# A helical minibinder on the glutamine amidotransferase domain of yeast URA2

The binder covers a mixed surface on the type-1 glutamine amidotransferase domain of Saccharomyces cerevisiae URA2. A helix and neighboring strands form a largely hydrophobic floor, bordered by loops with charged side chains and exposed backbone. The binder's second helix lies along this floor, while its first touches one edge.

Target sequence: RILAIDVGMKYNQIRCFIKRGVELKVVPWNYDFTKEDYDGLFISNGPGDPSVLDDLSQRLSNVLEAKKTPVFGICLGHQLIARAAGASTLKLKFGNRGHNIPCTSTISGRCYITSQNHGFAVDVDTLTSGWKPLFVNANDDSNEGIYHSELPYFSVQFHPESTPGPRDTEFLFDVFIQAVKEFKYT

Starting binder: QTIRELALETARRVMVMRGFPDLENPENRETYEEMAAYLEIIFRNIHRVKREWREADANGLGPGRHN

All structures here are computed, as is every verdict on whether a swap strengthens, weakens or maintains binding; nothing is measured. Each mutant is built on the current lead and compared with it. Swaps are always in the binder, and residues numbered above 67 always belong to the target.

## The hydrophobic floor

The first mutant, R18N with Y38R, I41W and K50R, underperforms the starting design badly in silico. No reliable binding mode emerges. Y38 normally lies against L134, F171 and V175, and I41 against Y147, so added charge and bulk there are plausible culprits, though four swaps share the blame.

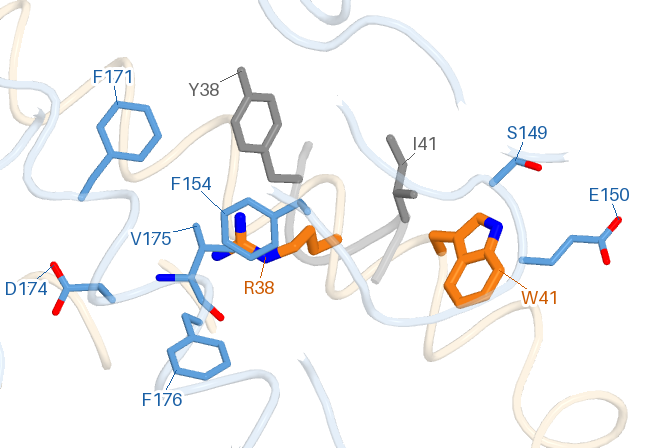
Y38R and I41W laid onto the earlier pose near F154, F171 and V175, with old side chains gray, new ones orange and target residues blue. The close-ups each come from a single predicted structure, whose polar contacts are dashed; the text counts only contacts that most of the models share.

M17R with Y38L is favored by the calculation and becomes the current lead. Leucine gives up the tyrosine's hydrogen bond to S105 and much of its packing, keeping L134 and V175, while R17 in the first helix makes no lasting contact. A smaller side chain may sit more comfortably at 38, but the contacts do not explain the gain.

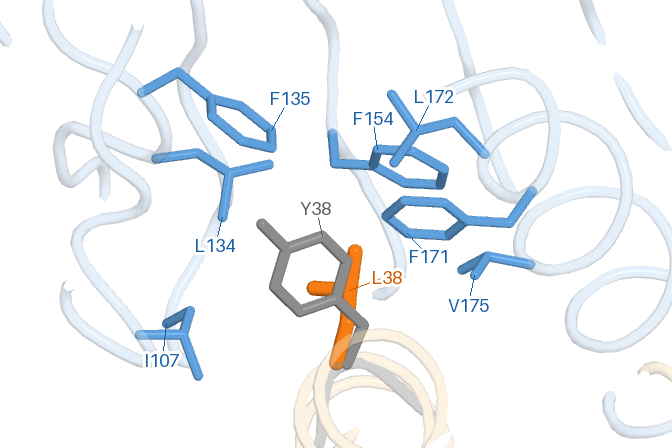
Y38L beside target L134, F171 and V175.

I42W with I46M is strongly disfavored. Tryptophan reaches more of the floor and hydrogen-bonds to the backbone of H148 and L151, but methionine loses the hold I46 had on P152 and A179. The larger ring may crowd its neighbor out of place.

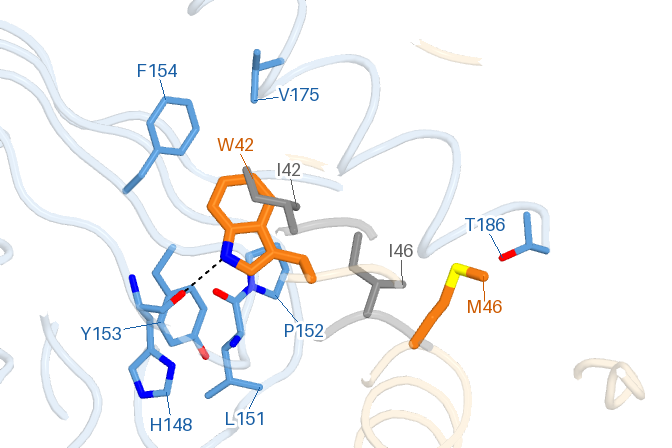
I42W and I46M among target H148, L151, P152 and F154.

## The polar borders

V14N with E34G underperforms in silico. In the first helix, N14 gains a hydrogen bond to D174 but leaves Q178. In the second, glycine erases the hydrogen bonds from E34 to S105, S108 and Y112, probably the greater loss, and is also a poor helix former.

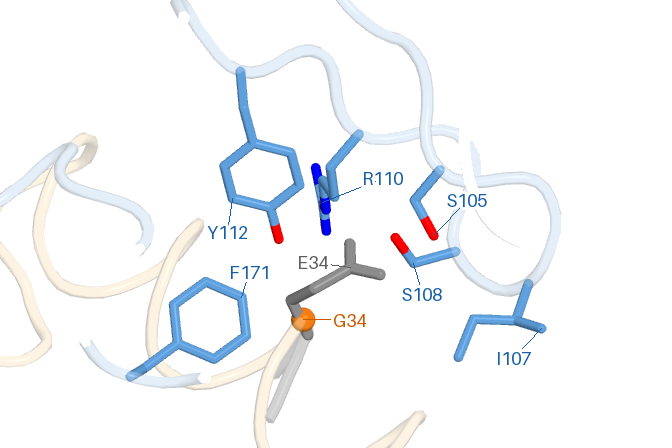
E34G facing target S105, S108 and Y112.

The calculation is indifferent to L8E with E27D, and the lead stays. Position 8 has no stable target contact either way. At the start of the second helix, D27 still rests on P166 and R167 and adds a salt bridge to the latter, without evident benefit.

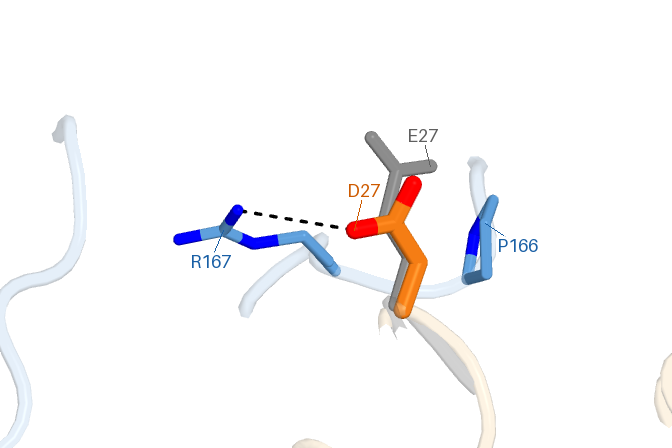
E27D next to target P166 and R167.

Combining E33Q, I41S, N45H and K50S is heavily disfavored. The model cannot settle on a placement. At stake are the E33 salt bridge to R110, the packing of I41 on I107 and Y147, and two sets of hydrogen bonds to target backbone: N45 to H148, S149 and L151, and K50 to F183 and T186.

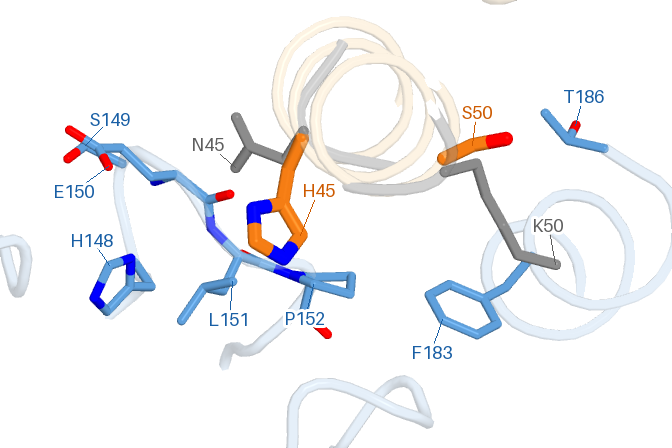
N45H and K50S laid onto the earlier pose near target H148, S149, L151, F183 and T186.

N28L with E33W comes out level in silico and is not kept. Neither new side chain holds on to the target. The E33 salt bridge to R110 disappears, but binder E30 switches from R167 to R110, which may compensate.

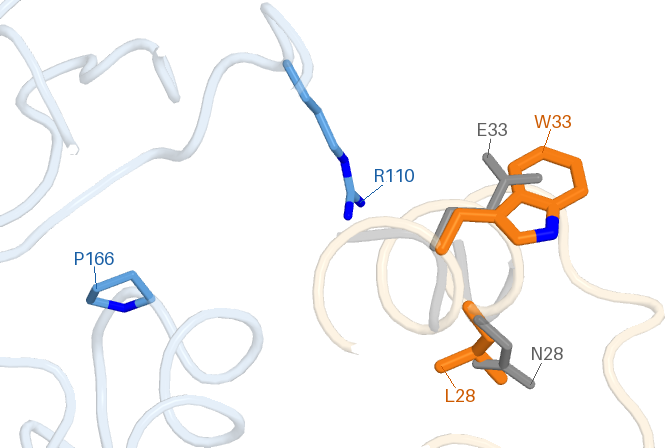
E33W and N28L with target R110 and P166.

## The target helix and the loop before it

V14H, F20Y, L39Y and I42V together are disfavored by the calculation. H14 hydrogen-bonds to Q178 and Y39 to the backbone of D174, while Y20 keeps the contacts of F20. However, valine at 42 trades P152 and F154 for A179, and binder R18 loses F171 and D174. The new polar contacts apparently do not repay these losses.

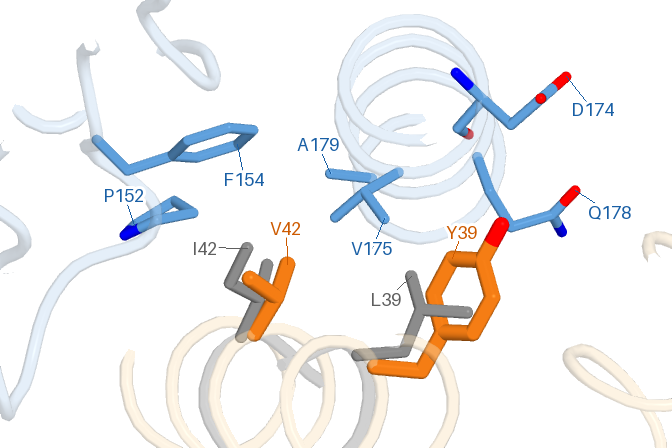
I42V and L39Y near target P152, F154, D174 and V175.

With R18M, E30K, L38Q and F43Y, predicted binding is essentially unchanged, so the lead remains. M18 gives up salt bridges to D168 and D174 but escapes the like charge of the target's R20. K30 reaches the backbone of C111, Q38 only grazes the floor, and Y43 keeps E182 but not Q178. Gains and losses may cancel.

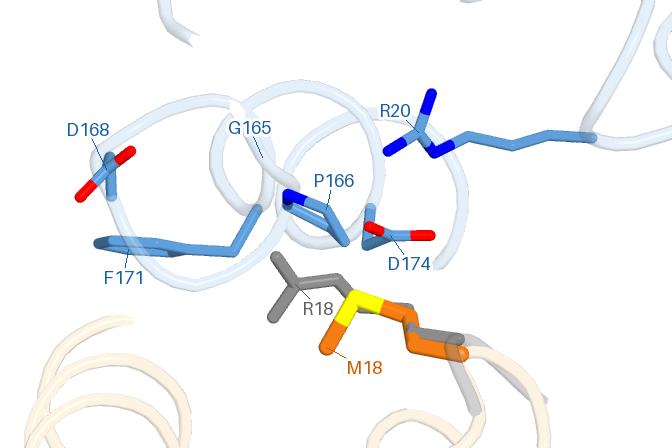
R18M near the target's R20, P166, D168 and D174.

R18M returns with F20R, E30L and V49I, and this mutant outperforms the current lead in silico and replaces it. M18 lies on F171, again without the charge repulsion. The binder's new R20, in the loop between its helices, hydrogen-bonds to the backbone of P166, despite being close to R110. L30 rests against R110, and E27 takes over the salt bridge to R167. I49 packs against L151 and P152, where valine hardly reached the target. Better hydrophobic fit is a reasonable reading, but no swap is isolated.

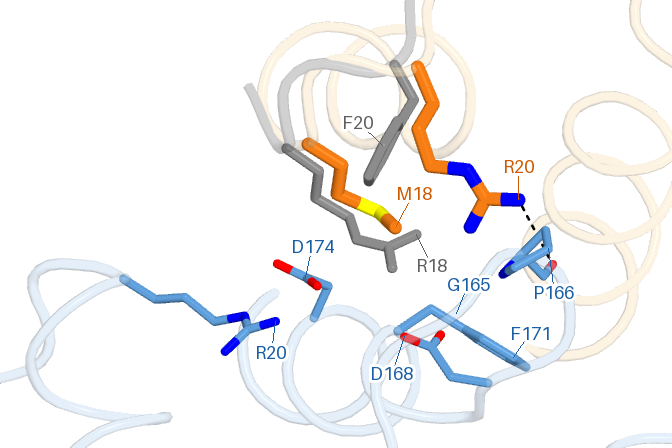
R18M and F20R around the target's R20, P166, D168 and F171.

## The two ends of the binder's second helix

V14Y, T31D, N45W and I46F underperform by a wide margin in silico. No trustworthy complex is predicted. Large rings replace compact side chains at three contact positions, including N45 against the loop around E150 and I46 between P152 and F183, and T31D puts a charge by F171. Crowding is a likely cause.

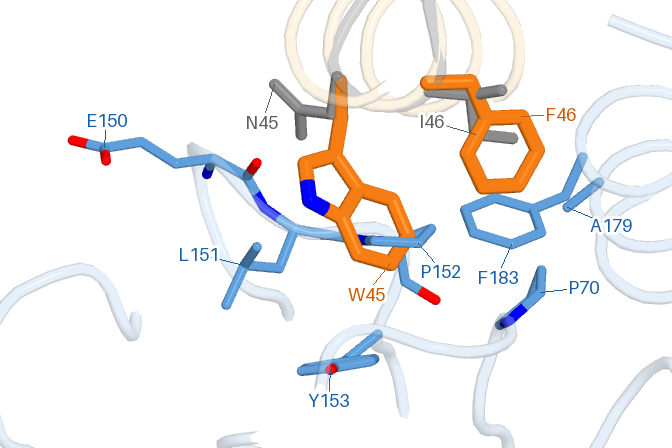
N45W and I46F laid onto the earlier pose near target E150, L151, P152 and F183.

The calculation disfavors the double charge reversal E27R and E34R. R27 loses the salt bridges to R110 and R167. R34 finds the backbone of C111 but abandons the three hydroxyls of S105, S108 and Y112. A patch already holding two arginines probably has little use for more.

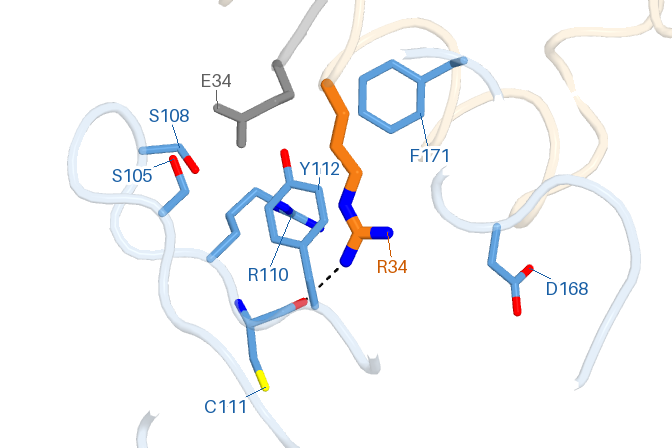
E34R near target S105, S108, C111 and Y112.

E27Q, E34T, F43Y and K50Y are sharply disfavored as a set. Q27 hydrogen-bonds to R110 but forms no salt bridges, and T34 keeps both serines but loses Y112. Y43 hydrogen-bonds to E182 while leaving Q178, and Y50 drops the lysine's backbone bonds to F183 and T186. The helix seems to loosen at both ends.

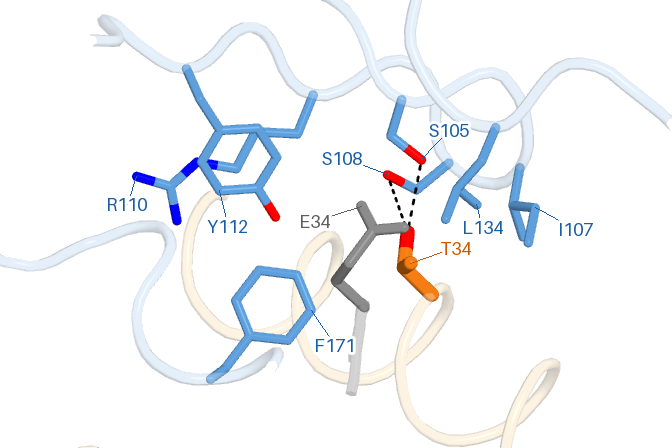
E34T beside target S105, S108, Y112 and F171.

The mutant carrying L30W, I46Y, W53M and R65Y greatly underperforms in silico. W30 widens its contacts, M53 keeps K68 and F183, and position 65 stays out of the interface. Y46 hydrogen-bonds to the backbone of A179 rather than packing against that residue, so a polar ring may fit this site poorly. Binder R20 and E27 also lose their bonds to P166 and R167.

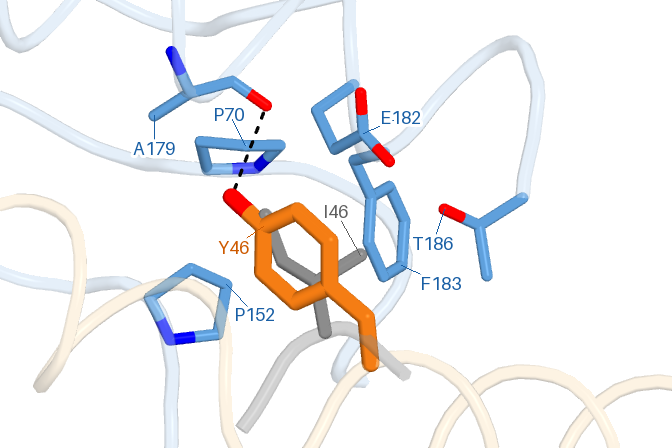
I46Y among target P152, A179, E182 and F183.

R20M, E27K, R48E and K50R are disfavored by the calculation. The first three all lose steady contact with the target, although R50 preserves the backbone bonds of K50. Repulsion may contribute, since K27 replaces an acid near R110 and R167, and E48 replaces an arginine bonded to the backbone of E150.

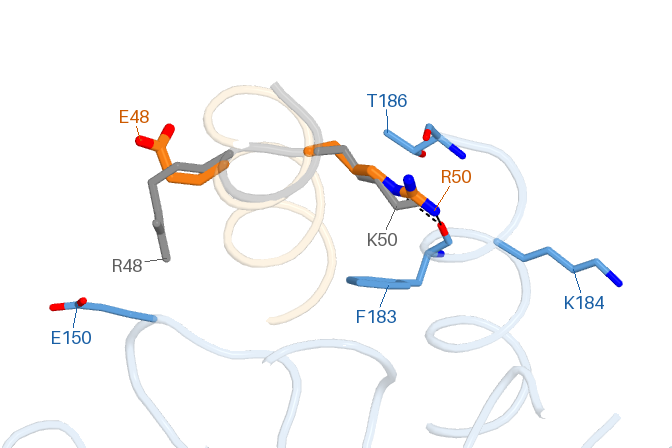
K50R and R48E near target E150, F183 and T186.

L6W with I46S falls far behind in silico. W6, in the first helix, gains a hydrogen bond and packing with E182, but S46 merely brushes F183. Binder F43 picks up A179 and F183, yet vacating the isoleucine's site is the likeliest reason for the drop.

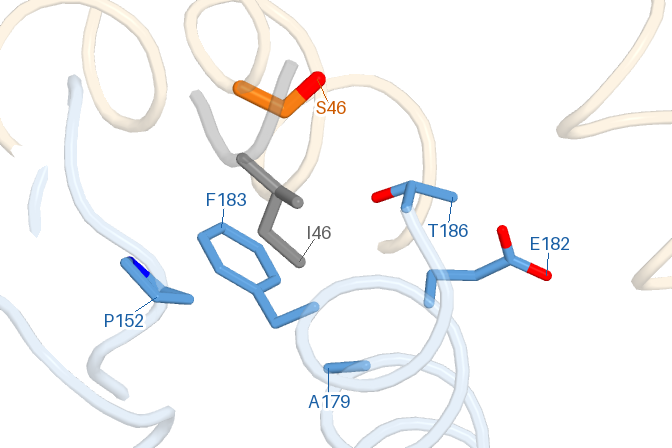
I46S facing target P152, A179, E182 and F183.

E27D with L39V is neither favored nor disfavored, leaving the lead in place. V39 still contacts V175. D27 keeps only P166, which suggests that the salt bridges from this position are dispensable.

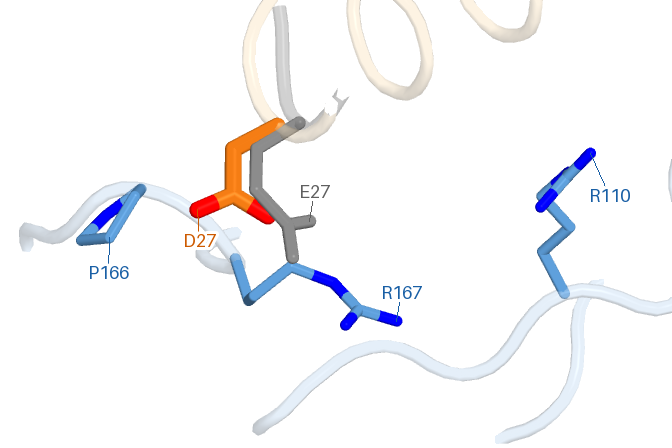
E27D with target R110, P166 and R167.

## The complex as a whole

The best design carries M17R and Y38L, followed by R18M, F20R, E30L and V49I. It outperforms the start in silico, and its interface is predicted with confidence.

Final binder: QTIRELALETARRVMVRMGRPDLENPENRLTYEEMAALLEIIFRNIHRIKREWREADANGLGPGRHN

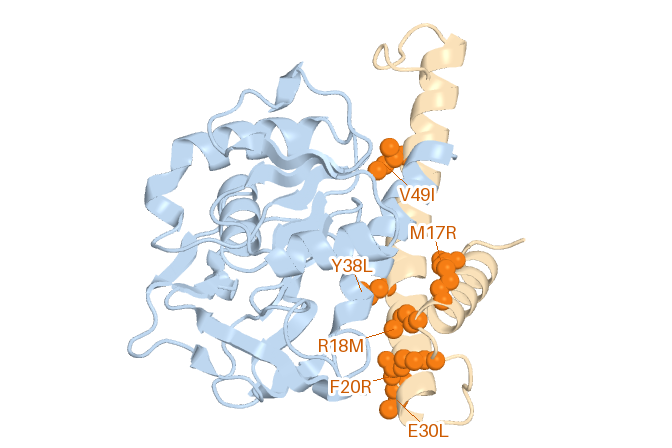
The final complex, with the target pale blue, the binder pale orange and side chains that differ from the start as orange spheres.

The predictions favor medium-sized aliphatic side chains along the floor, above all I42 and I46 against P152, F154, A179 and F183, flanked by I41 and I49, with V14 at the edge. Every mutant altering 42 or 46 does worse, even when it adds contacts. Leucine at 38 and methionine at 18 belong to favored combinations, and 39 accepts leucine or valine.

Around that core, the calculation prefers E34 against the hydroxyls of S105, S108 and Y112, and N45 and K50 bonded to exposed target backbone. Either acid serves at 27, while 8, 28 and 33 appear tolerant. Avoid positive charge at 27 or 34, large rings at 41, 42, 45 or 46, and shortening 34, 42 or 46. Because the swaps always come in groups, each of these preferences is an inference from combinations.